# Shaping a minibinder for a CheW-like domain

A protein surface that mixes oily side chains, charged groups and exposed backbone poses a chemical problem. A binder must cover the nonpolar parts, replace the hydrogen bonds that polar groups lose with water, and do both without crowding. The surface here belongs to a CheW-like domain-containing protein from unclassified Betaproteobacteria. All structures and all changes in binding described here are computed predictions, unconfirmed by measurement.

The target sequence, possibly one domain of the full protein: MPRHTNLRRFQEALAERLRSAARTERAVWLGMEAGAHRYLLRLEHAGEVLPLPDITPVPLTRPWFVGLANVRGKLVSVADLAAFLGESPAPRSPQSRLVLFAERFGAQGGVVVSRMLGLKTARGLERREVRAPHAWIGALFVNREDNGLEREWRELDVGALLKNEGFLQAGL

The starting binder, with 81 residues and three helices: SDDDDENKEDLKRVYRELRKIGASLRKALRLGGMSDEVGEDDLMFRRVFEKIEKALKFIKKALEAEKFTEDVYKEFFEILS

This is the structural model for those sequences.
């Protein structure tokens, strides 16, 4: 009869704690460095983060289009994010990474960045109420580091990037 | 009993939800592990993931033993707190 009442309340409290943990996951970004800027990529927009594979250049493409790579049997298009913005491309160093976008975007590809900066959450990030520098940048954030410096972050809008006319024109 | 059947189904539901959250956190930790920096947020995700894995192991044992008491749910709450 009342046997389920205390267990029901307990189950509901447990479910609420599980949902709270899930909310933490939903507000998660990968921090990345490319050129002079730092970027946030929503975790659900990332597919893989890999060391730089061998990349085959494609003739008659823009310099920021690094080429094609074979990732576990799948051919992926590789762009350099800094070079797309007219900055120096990521160095060929052990810290550089290929960040592949999630498959749900329909594109087989990603961007090279010069450093991965770990997981980030909304805790400590302050949204700035200023105009983003590009249509494919969603929001701007600032956080304060332990050394007192402020770090600015640009949220990458993968959907907008993949539809951007400049980005779509990899060919010459 | 009917109470045990209901408790078993409730515990299975919690198990499925924990597995979904655990899978999401596992992806976060895998991708974050490719980073050169380990920050406070990375450490928090590690701690939460470890708690969820512990809870999953405990639920699995409770389901196998068909043990569906209030003490079992209290222990889950403590693991996740």
């Amino acid at each position: 009869m009342p046997r389920h009442t205390n267990l029901r309340r307990f189950q509901e409290a447990l479910a609420e704690r599980l949902r709270s943990a899930a909310r933490t996951e939903r507000a998660v970004w990968l921090g990345m460095e490319a050129g002079a800027h730092r970027y946030l990529l929503r975790l659900e927009h990332a597919g893989e983060v890999l060391p730089l594979p061998d990349i085959t250049p494609v003739p008659l493409t823009r310099p920021w289009f690094v080429g094609l790579a074979n990732v576990r049997g799948k051919l992926v298009s590789v762009a350099d994010l800094a070079a797309f913005l007219g900055e120096s491309p990521a160095p060929r160093s052990p810290q550089s990474r290929l960040v592949l976008f999630a498959e749900r975007f329909g594109a087989q590809g990603g961007v090279v960045v010069s450093r991965m900066l770990g997981l980030k959450t909304a805790r400590g990030l302050e949204r700035r109420e200023v105009r983003a520098p590009h249509a494919w940048i969603g929001a701007l954030f600032v956080n304060r580091e332990d050394n007192g410096l402020e770090r600015e972050w640009r949220e990458l809008d993968v959907g907008a990037l993949l539809k951007n006319e400049g980005f779509l024109q990899a060919g010459l | 009993s009917d109470d045990d059947d209901e408790n078993k189904e409730d515990l299975k539901r919690v198990y499925r939800e924990l597995r979904k959250i655990g899978a999401s956190l596992r992806k976060a930790l895998r991708l974050g592990g490719m980073s050169d920096e380990v920050g406070e947020d990375d450490l928090m995700f590690r701690r939460v993931f470890e708690k969820i894995e512990k809870a999953l192991k405990f639920i699995k044992k409770a389901l196998e033993a068909e043990k569906f008491t209030e003490d079992v749910y209290k222990e889950f709450f403590e693991i996740l707190s």

Each variant makes one or more swaps in the reference, meaning the best design so far, and is compared with it. Swaps are always in the binder, and target residues are identified as such.

## Helices 1 and 2 on the target's strands, helix 3 on its opening helix

Binder K27, in helix 1, hydrogen-bonds to the backbone of target L43 and A46, while binder F45, in helix 2, rests on target V28, L119 and T121. What does K27L/F45M do?

Predicted affinity is about the same, and the reference stays. Leucine makes no lasting contact, and methionine keeps target V28 and L119 but loses T121. The lysine's hydrogen bonds seem dispensable, although the two swaps could be offsetting each other.

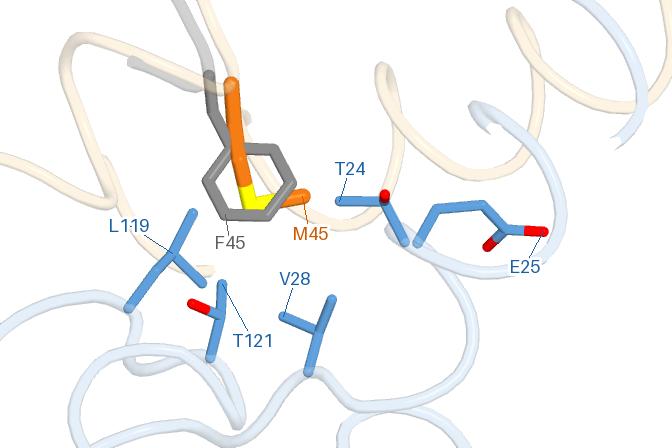
F45M beside target V28, L119 and T121, with the old side chain gray, the new one orange and target residues blue. Only one of the repeated predictions is pictured each time, with dashes for its possible hydrogen bonds; a bond that most other predictions lack is treated as absent in the text.

Binder L31 nestles among target L30, L43 and E48, and binder K74, in helix 3, leans on target F10. How does L31V/K74A fare?

It is a poorer predicted binder and is set aside. No reliable bound structure emerges. Both swaps shorten a side chain that touches the target, so lost packing is a plausible cause, but neither can be blamed alone.

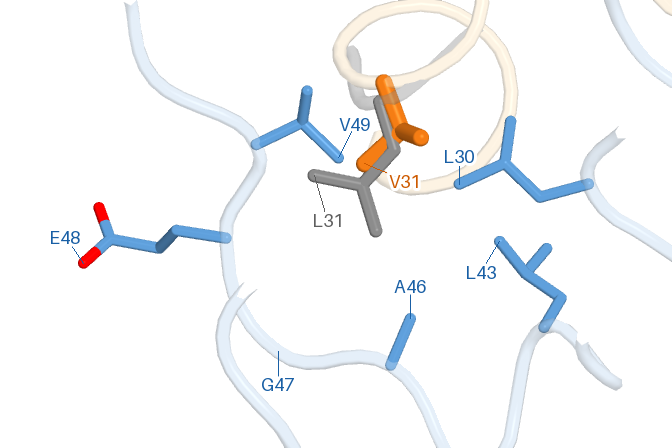
L31V among target L30, L43, E48 and V49.

Binder E70, in helix 3, only grazes target N6 and L7. Does E70D, which keeps the charge and removes one carbon, matter?

The predicted effect is neutral, and the swap is not kept. Aspartate hydrogen-bonds to target N6, while binder Y73 gains contact with target N6 and binder F76 with target F10. Added contacts evidently need not raise predicted affinity.

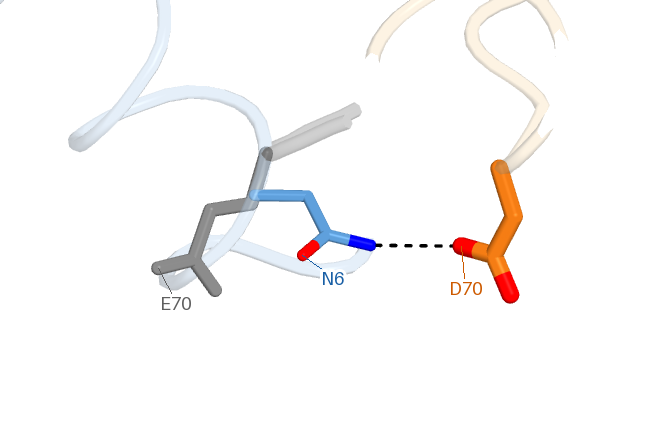
E70D near target N6, with the old binder laid onto the new pose.

## The middle of the interface

Binder A28, in helix 1, sets its methyl group against target L119. What happens with the larger side chain of A28L?

Predicted binding hardly changes, so alanine stays. Leucine reaches target V28 and L43 as well as L119. Meanwhile binder K27 loses its hydrogen bonds to the target backbone, and binder F45 leaves target L119. The gains and losses may cancel.

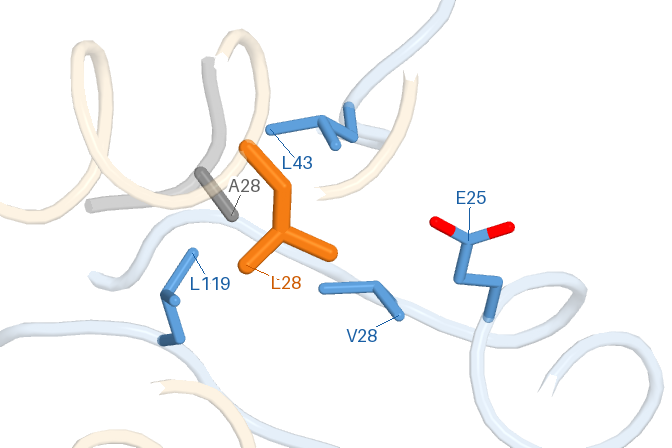
A28L with target V28, L43 and L119.

What if the same alanine, next to target L119, takes on length and charge through A28R?

Predicted affinity decreases sharply, and the swap is dropped. The binder can no longer be placed with confidence. Since leucine is tolerated, the likely trouble is arginine's greater reach or the cost of burying its charge among nonpolar side chains.

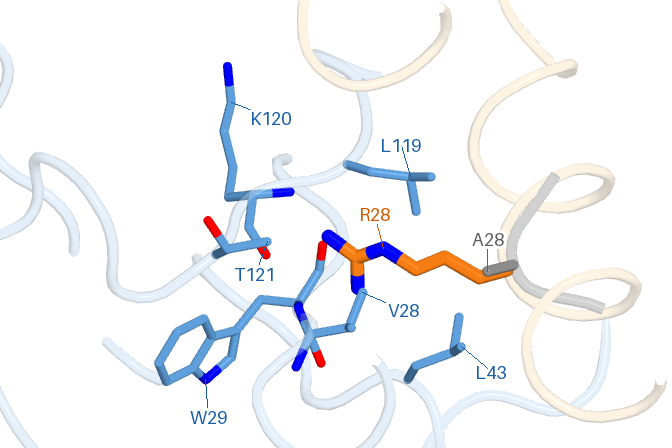
A28R near target V28, L43 and L119, with the variant laid onto the earlier design's pose.

Binder I21 touches target A22. Binder D41, in helix 2, lies against target T121 and hydrogen-bonds to both its backbone and its side chain. What do two aromatic rings, I21W/D41Y, bring?

The pair is expected to hurt and is not kept. Its bound arrangement is uncertain. Tyrosine probably cannot reproduce aspartate's short-range hydrogen bonds, and tryptophan may crowd the target helix. Either could account for the loss.

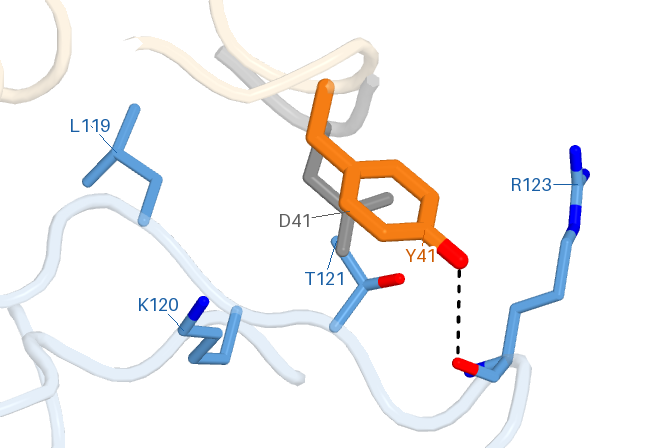
D41Y beside target K120, T121 and R123.

Binder S35, in the loop after helix 1, touches target M116 and hydrogen-bonds to the backbone of target G118. How does another polar residue, S35N, compare?

The predicted effect is negative, so serine remains. There is no dependable pose to inspect, but asparagine is larger and holds its polar atoms farther out, which may spoil a close approach to the target strand.

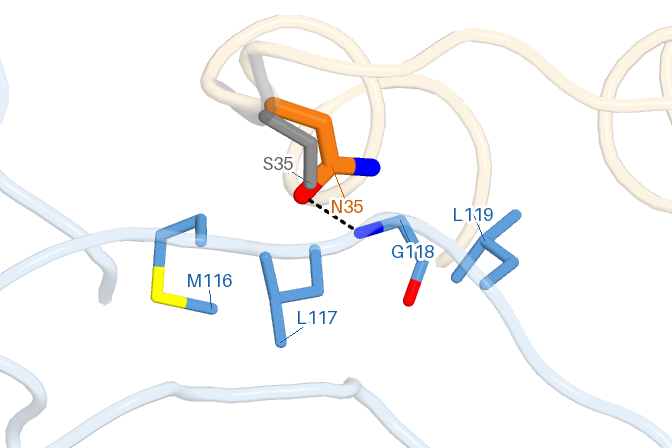
S35N alongside target M116, L117, G118 and L119.

## Helix 3 and the patch around target L119

Binder F77 lies against target F10 and R17. What comes of adding a hydroxyl group with F77Y?

Predicted affinity increases, and this variant becomes the reference. Tyrosine contacts target A13 and R17, giving up F10, and hydrogen-bonds to the arginine. Binder E70 gains target N6 and F10, while binder Y73 loses target F10. The likely advantage is a ring that keeps its packing while offering a polar partner to the arginine's tip.

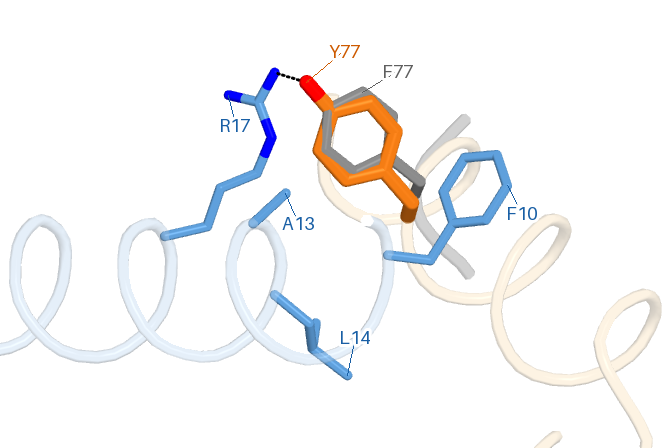
F77Y among target F10, A13, L14 and R17.

Binder D42 touches target L119 and hydrogen-bonds to its backbone. Binder Y73 covers target L7, Q11 and L14 and hydrogen-bonds to that glutamine. Where does D42E/Y73L lead?

It is a far poorer predicted binder, with no trustworthy pose, and is discarded. Glutamate's extra carbon may misplace the carboxylate, while leucine lacks tyrosine's broad face and hydroxyl. This variant cannot separate the two explanations.

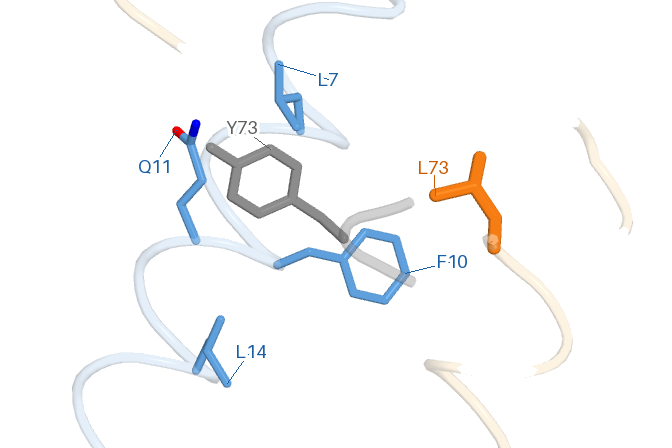
Y73L near target L7, F10, Q11 and L14, with the variant laid onto the earlier design's pose.

Binder G32, in helix 1, makes only faint contact with target L30 and L119. What is the effect of giving it a side chain through G32K?

The predicted effect is strongly negative, and glycine stays. No convincing complex is modelled. Glycine's faint contact probably reflects its small size more than any spare room, and lysine would push bulk and charge toward two leucines.

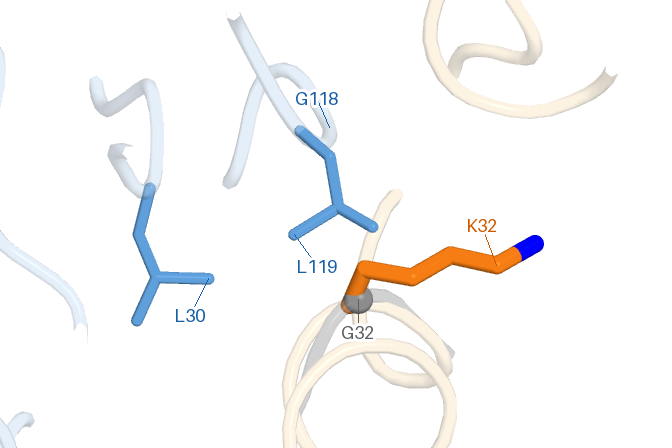
G32K facing target L30, G118 and L119.

In the current reference, binder A28 touches target L43 and L119. How does the large, uncharged ring of A28W do there?

It is expected to hurt badly and is rejected. The binder's placement becomes uncertain. With leucine tolerated and both arginine and tryptophan disfavored, a limit on size is the simplest reading of this position.

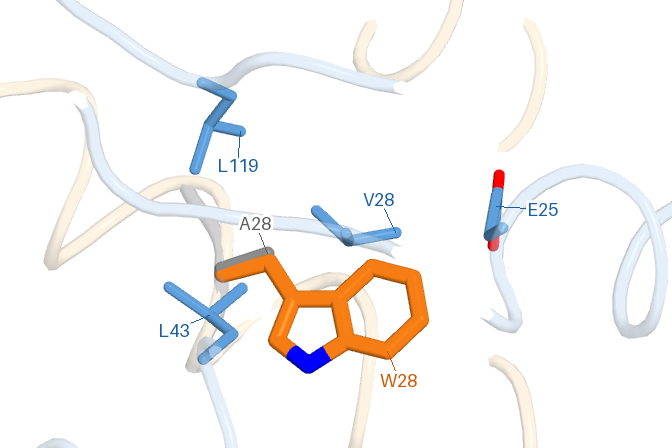
A28W with target E25, V28, L43 and L119.

## Helices 2 and 3

Binder V48, in helix 2, has no stable contact with the target, and binder F76, in helix 3, rests on target L14. What follows from V48L/F76T?

Predicted affinity increases greatly, and both swaps enter the reference. Leucine reaches target A21, and threonine still touches target L14. Binder D36 gains a hydrogen bond to target Q95, and binder Y73 regains target F10 but loses its hydrogen bond to target Q11. Binder E70 leaves target N6.

More reach at one position and less bulk at the other may let the helices settle better against the target, though neither swap is tested alone.

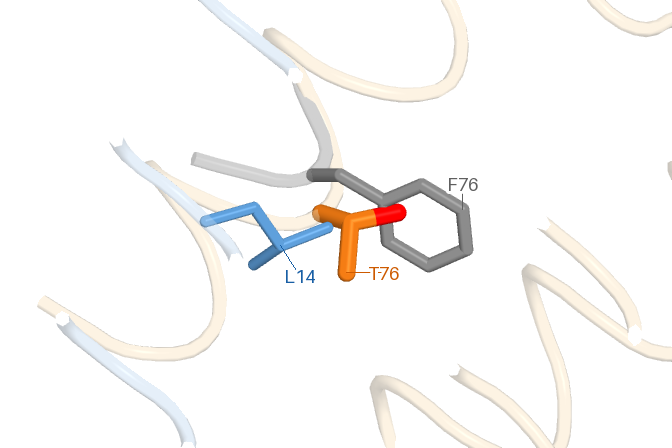
F76T next to target L14.

Binder F45 now spreads across target T24, V28, L119 and T121. How does the smaller, branched side chain of F45I compare?

It gives a better predicted binder, which becomes the reference. Isoleucine keeps only target L119 and T121, but binder E17 now meets target L18, binder D42 meets target G118, and binder L48 meets target T24. Its compact shape may let these other residues approach. Methionine brought no such gain earlier, though it came with another swap and in a different reference.

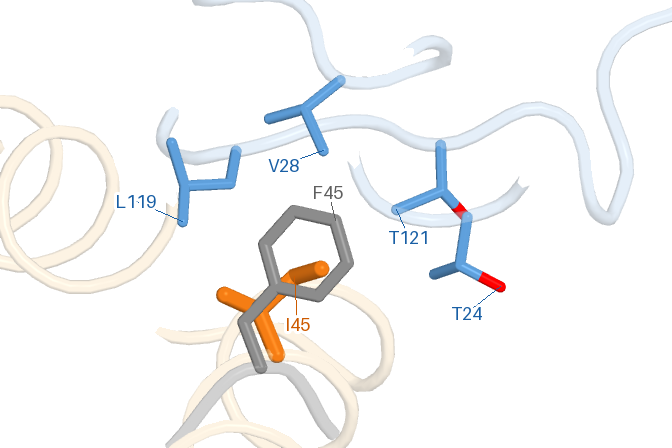
F45I among target T24, V28, L119 and T121.

Binder D41 still hydrogen-bonds to target T121, and here it also touches target K120 and forms a salt bridge with target R123. Binder Y73 covers target L7, F10, Q11 and L14. What does D41S/Y73M change?

Predicted affinity decreases, and the reference holds. Serine preserves the packing and hydrogen bonds but not the salt bridge. Methionine merely brushes the tyrosine's former partners, and binder D10 gains a hydrogen bond to target Q11. The missing charge, the missing ring or both probably explain the decline.

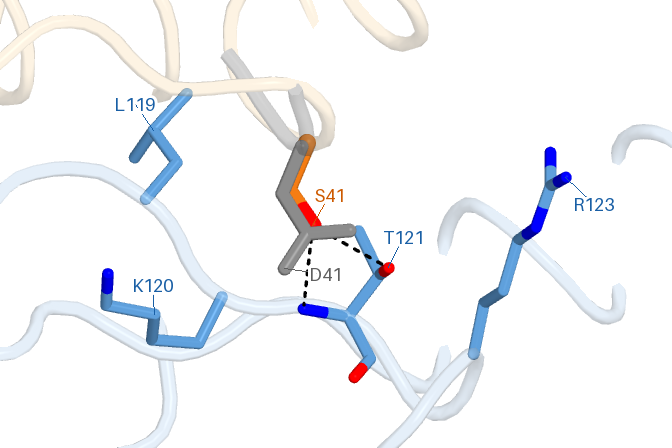
D41S beside target K120, T121 and R123.

## Around the edges of the interface

In helix 1, binder N7 hydrogen-bonds to target Q11, and binder L18 touches the target's own L18. Does N7V/L18M shift the balance?

Predicted binding is essentially level, and neither swap is carried forward. Valine trades the hydrogen bond for contact with target L7, methionine keeps target L18, and binder V14 loses target L14. These look like exchanges of similar value.

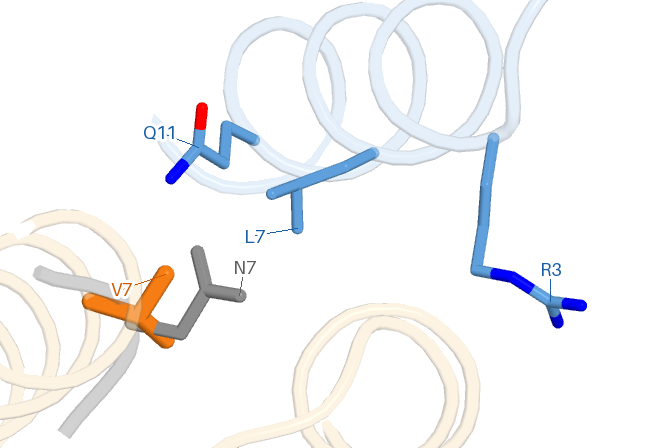
N7V near target R3, L7 and Q11.

Binder D36, in the loop, now only skims target Q95 and M116. What happens when D36I makes it nonpolar?

The swap is expected neither to help nor to hurt, so aspartate stays. Isoleucine lies against target Q95, R115 and L117, and its backbone hydrogen-bonds to that of target M116. Binder S35 also gains target L117. However, binder E37 loses its salt bridge to target R115, which may offset those gains.

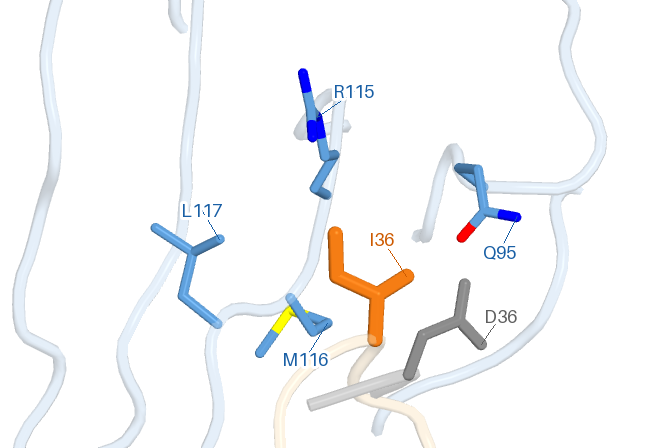
D36I with target Q95, R115, M116 and L117.

Binder E70 now rests on target L7 and F10, and binder T76 on target L14. What results from trimming both with E70D/T76S?

Predicted affinity stays about the same, and the reference is unchanged. Aspartate keeps both partners and adds target N6, while serine still touches target L14. Binder S81 gains a hydrogen bond to target R17, and binder V14 loses target L18. Both positions appear to tolerate the loss of a carbon.

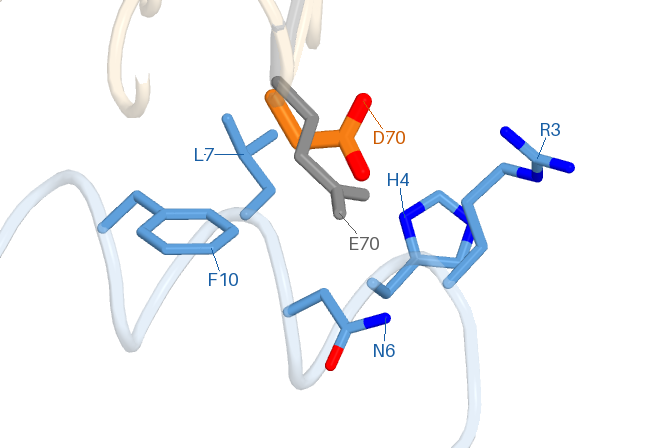
E70D near target N6, L7 and F10.

## What this target wants from a binder

The best design overall carries F45I/V48L/F76T/F77Y and is a far better predicted binder than the start, with a confidently modelled interface.

Its sequence: SDDDDENKEDLKRVYRELRKIGASLRKALRLGGMSDEVGEDDLMIRRLFEKIEKALKFIKKALEAEKFTEDVYKETYEILS

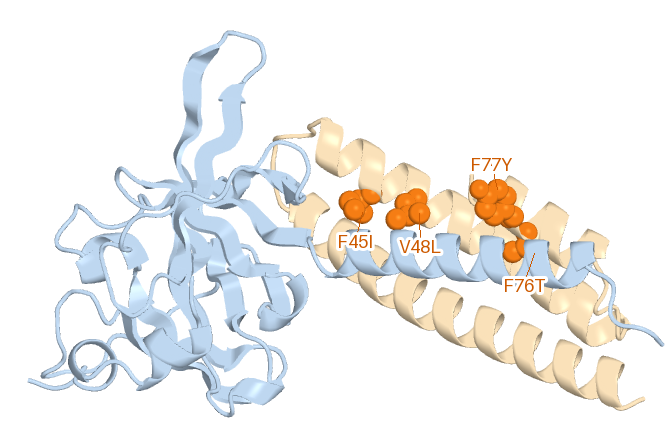
The whole final complex, with the target pale blue, the binder pale orange and the side chains that differ from the start as orange spheres.

Along the target's opening helix, the predictions favor tyrosine at binder position 77, where it can both lie against target R17 and hydrogen-bond to it. They also favor leucine at binder position 48 together with a small residue, threonine or serine, at 76. Binder Y73 appears worth keeping over target L7, F10, Q11 and L14, although both of its replacements came with another swap.

Around target G118 to T121, the predictions favor compact side chains: isoleucine at binder position 45, glycine at 32, alanine or at most a leucine-sized residue at 28, and serine at 35 to meet the target backbone. Binder D41 and D42 also hydrogen-bond to that backbone, with the former pairing with target R123, and binder L31 supplies nearby nonpolar packing. Support for these three comes only from paired swaps.

The swaps tried at binder positions 7, 18, 27, 36 and 70 make little predicted difference, even when they add contacts. The clearest things to avoid are long charged or very bulky side chains facing target L119 from binder positions 28 and 32, and an amide in place of the small hydroxyl of binder S35.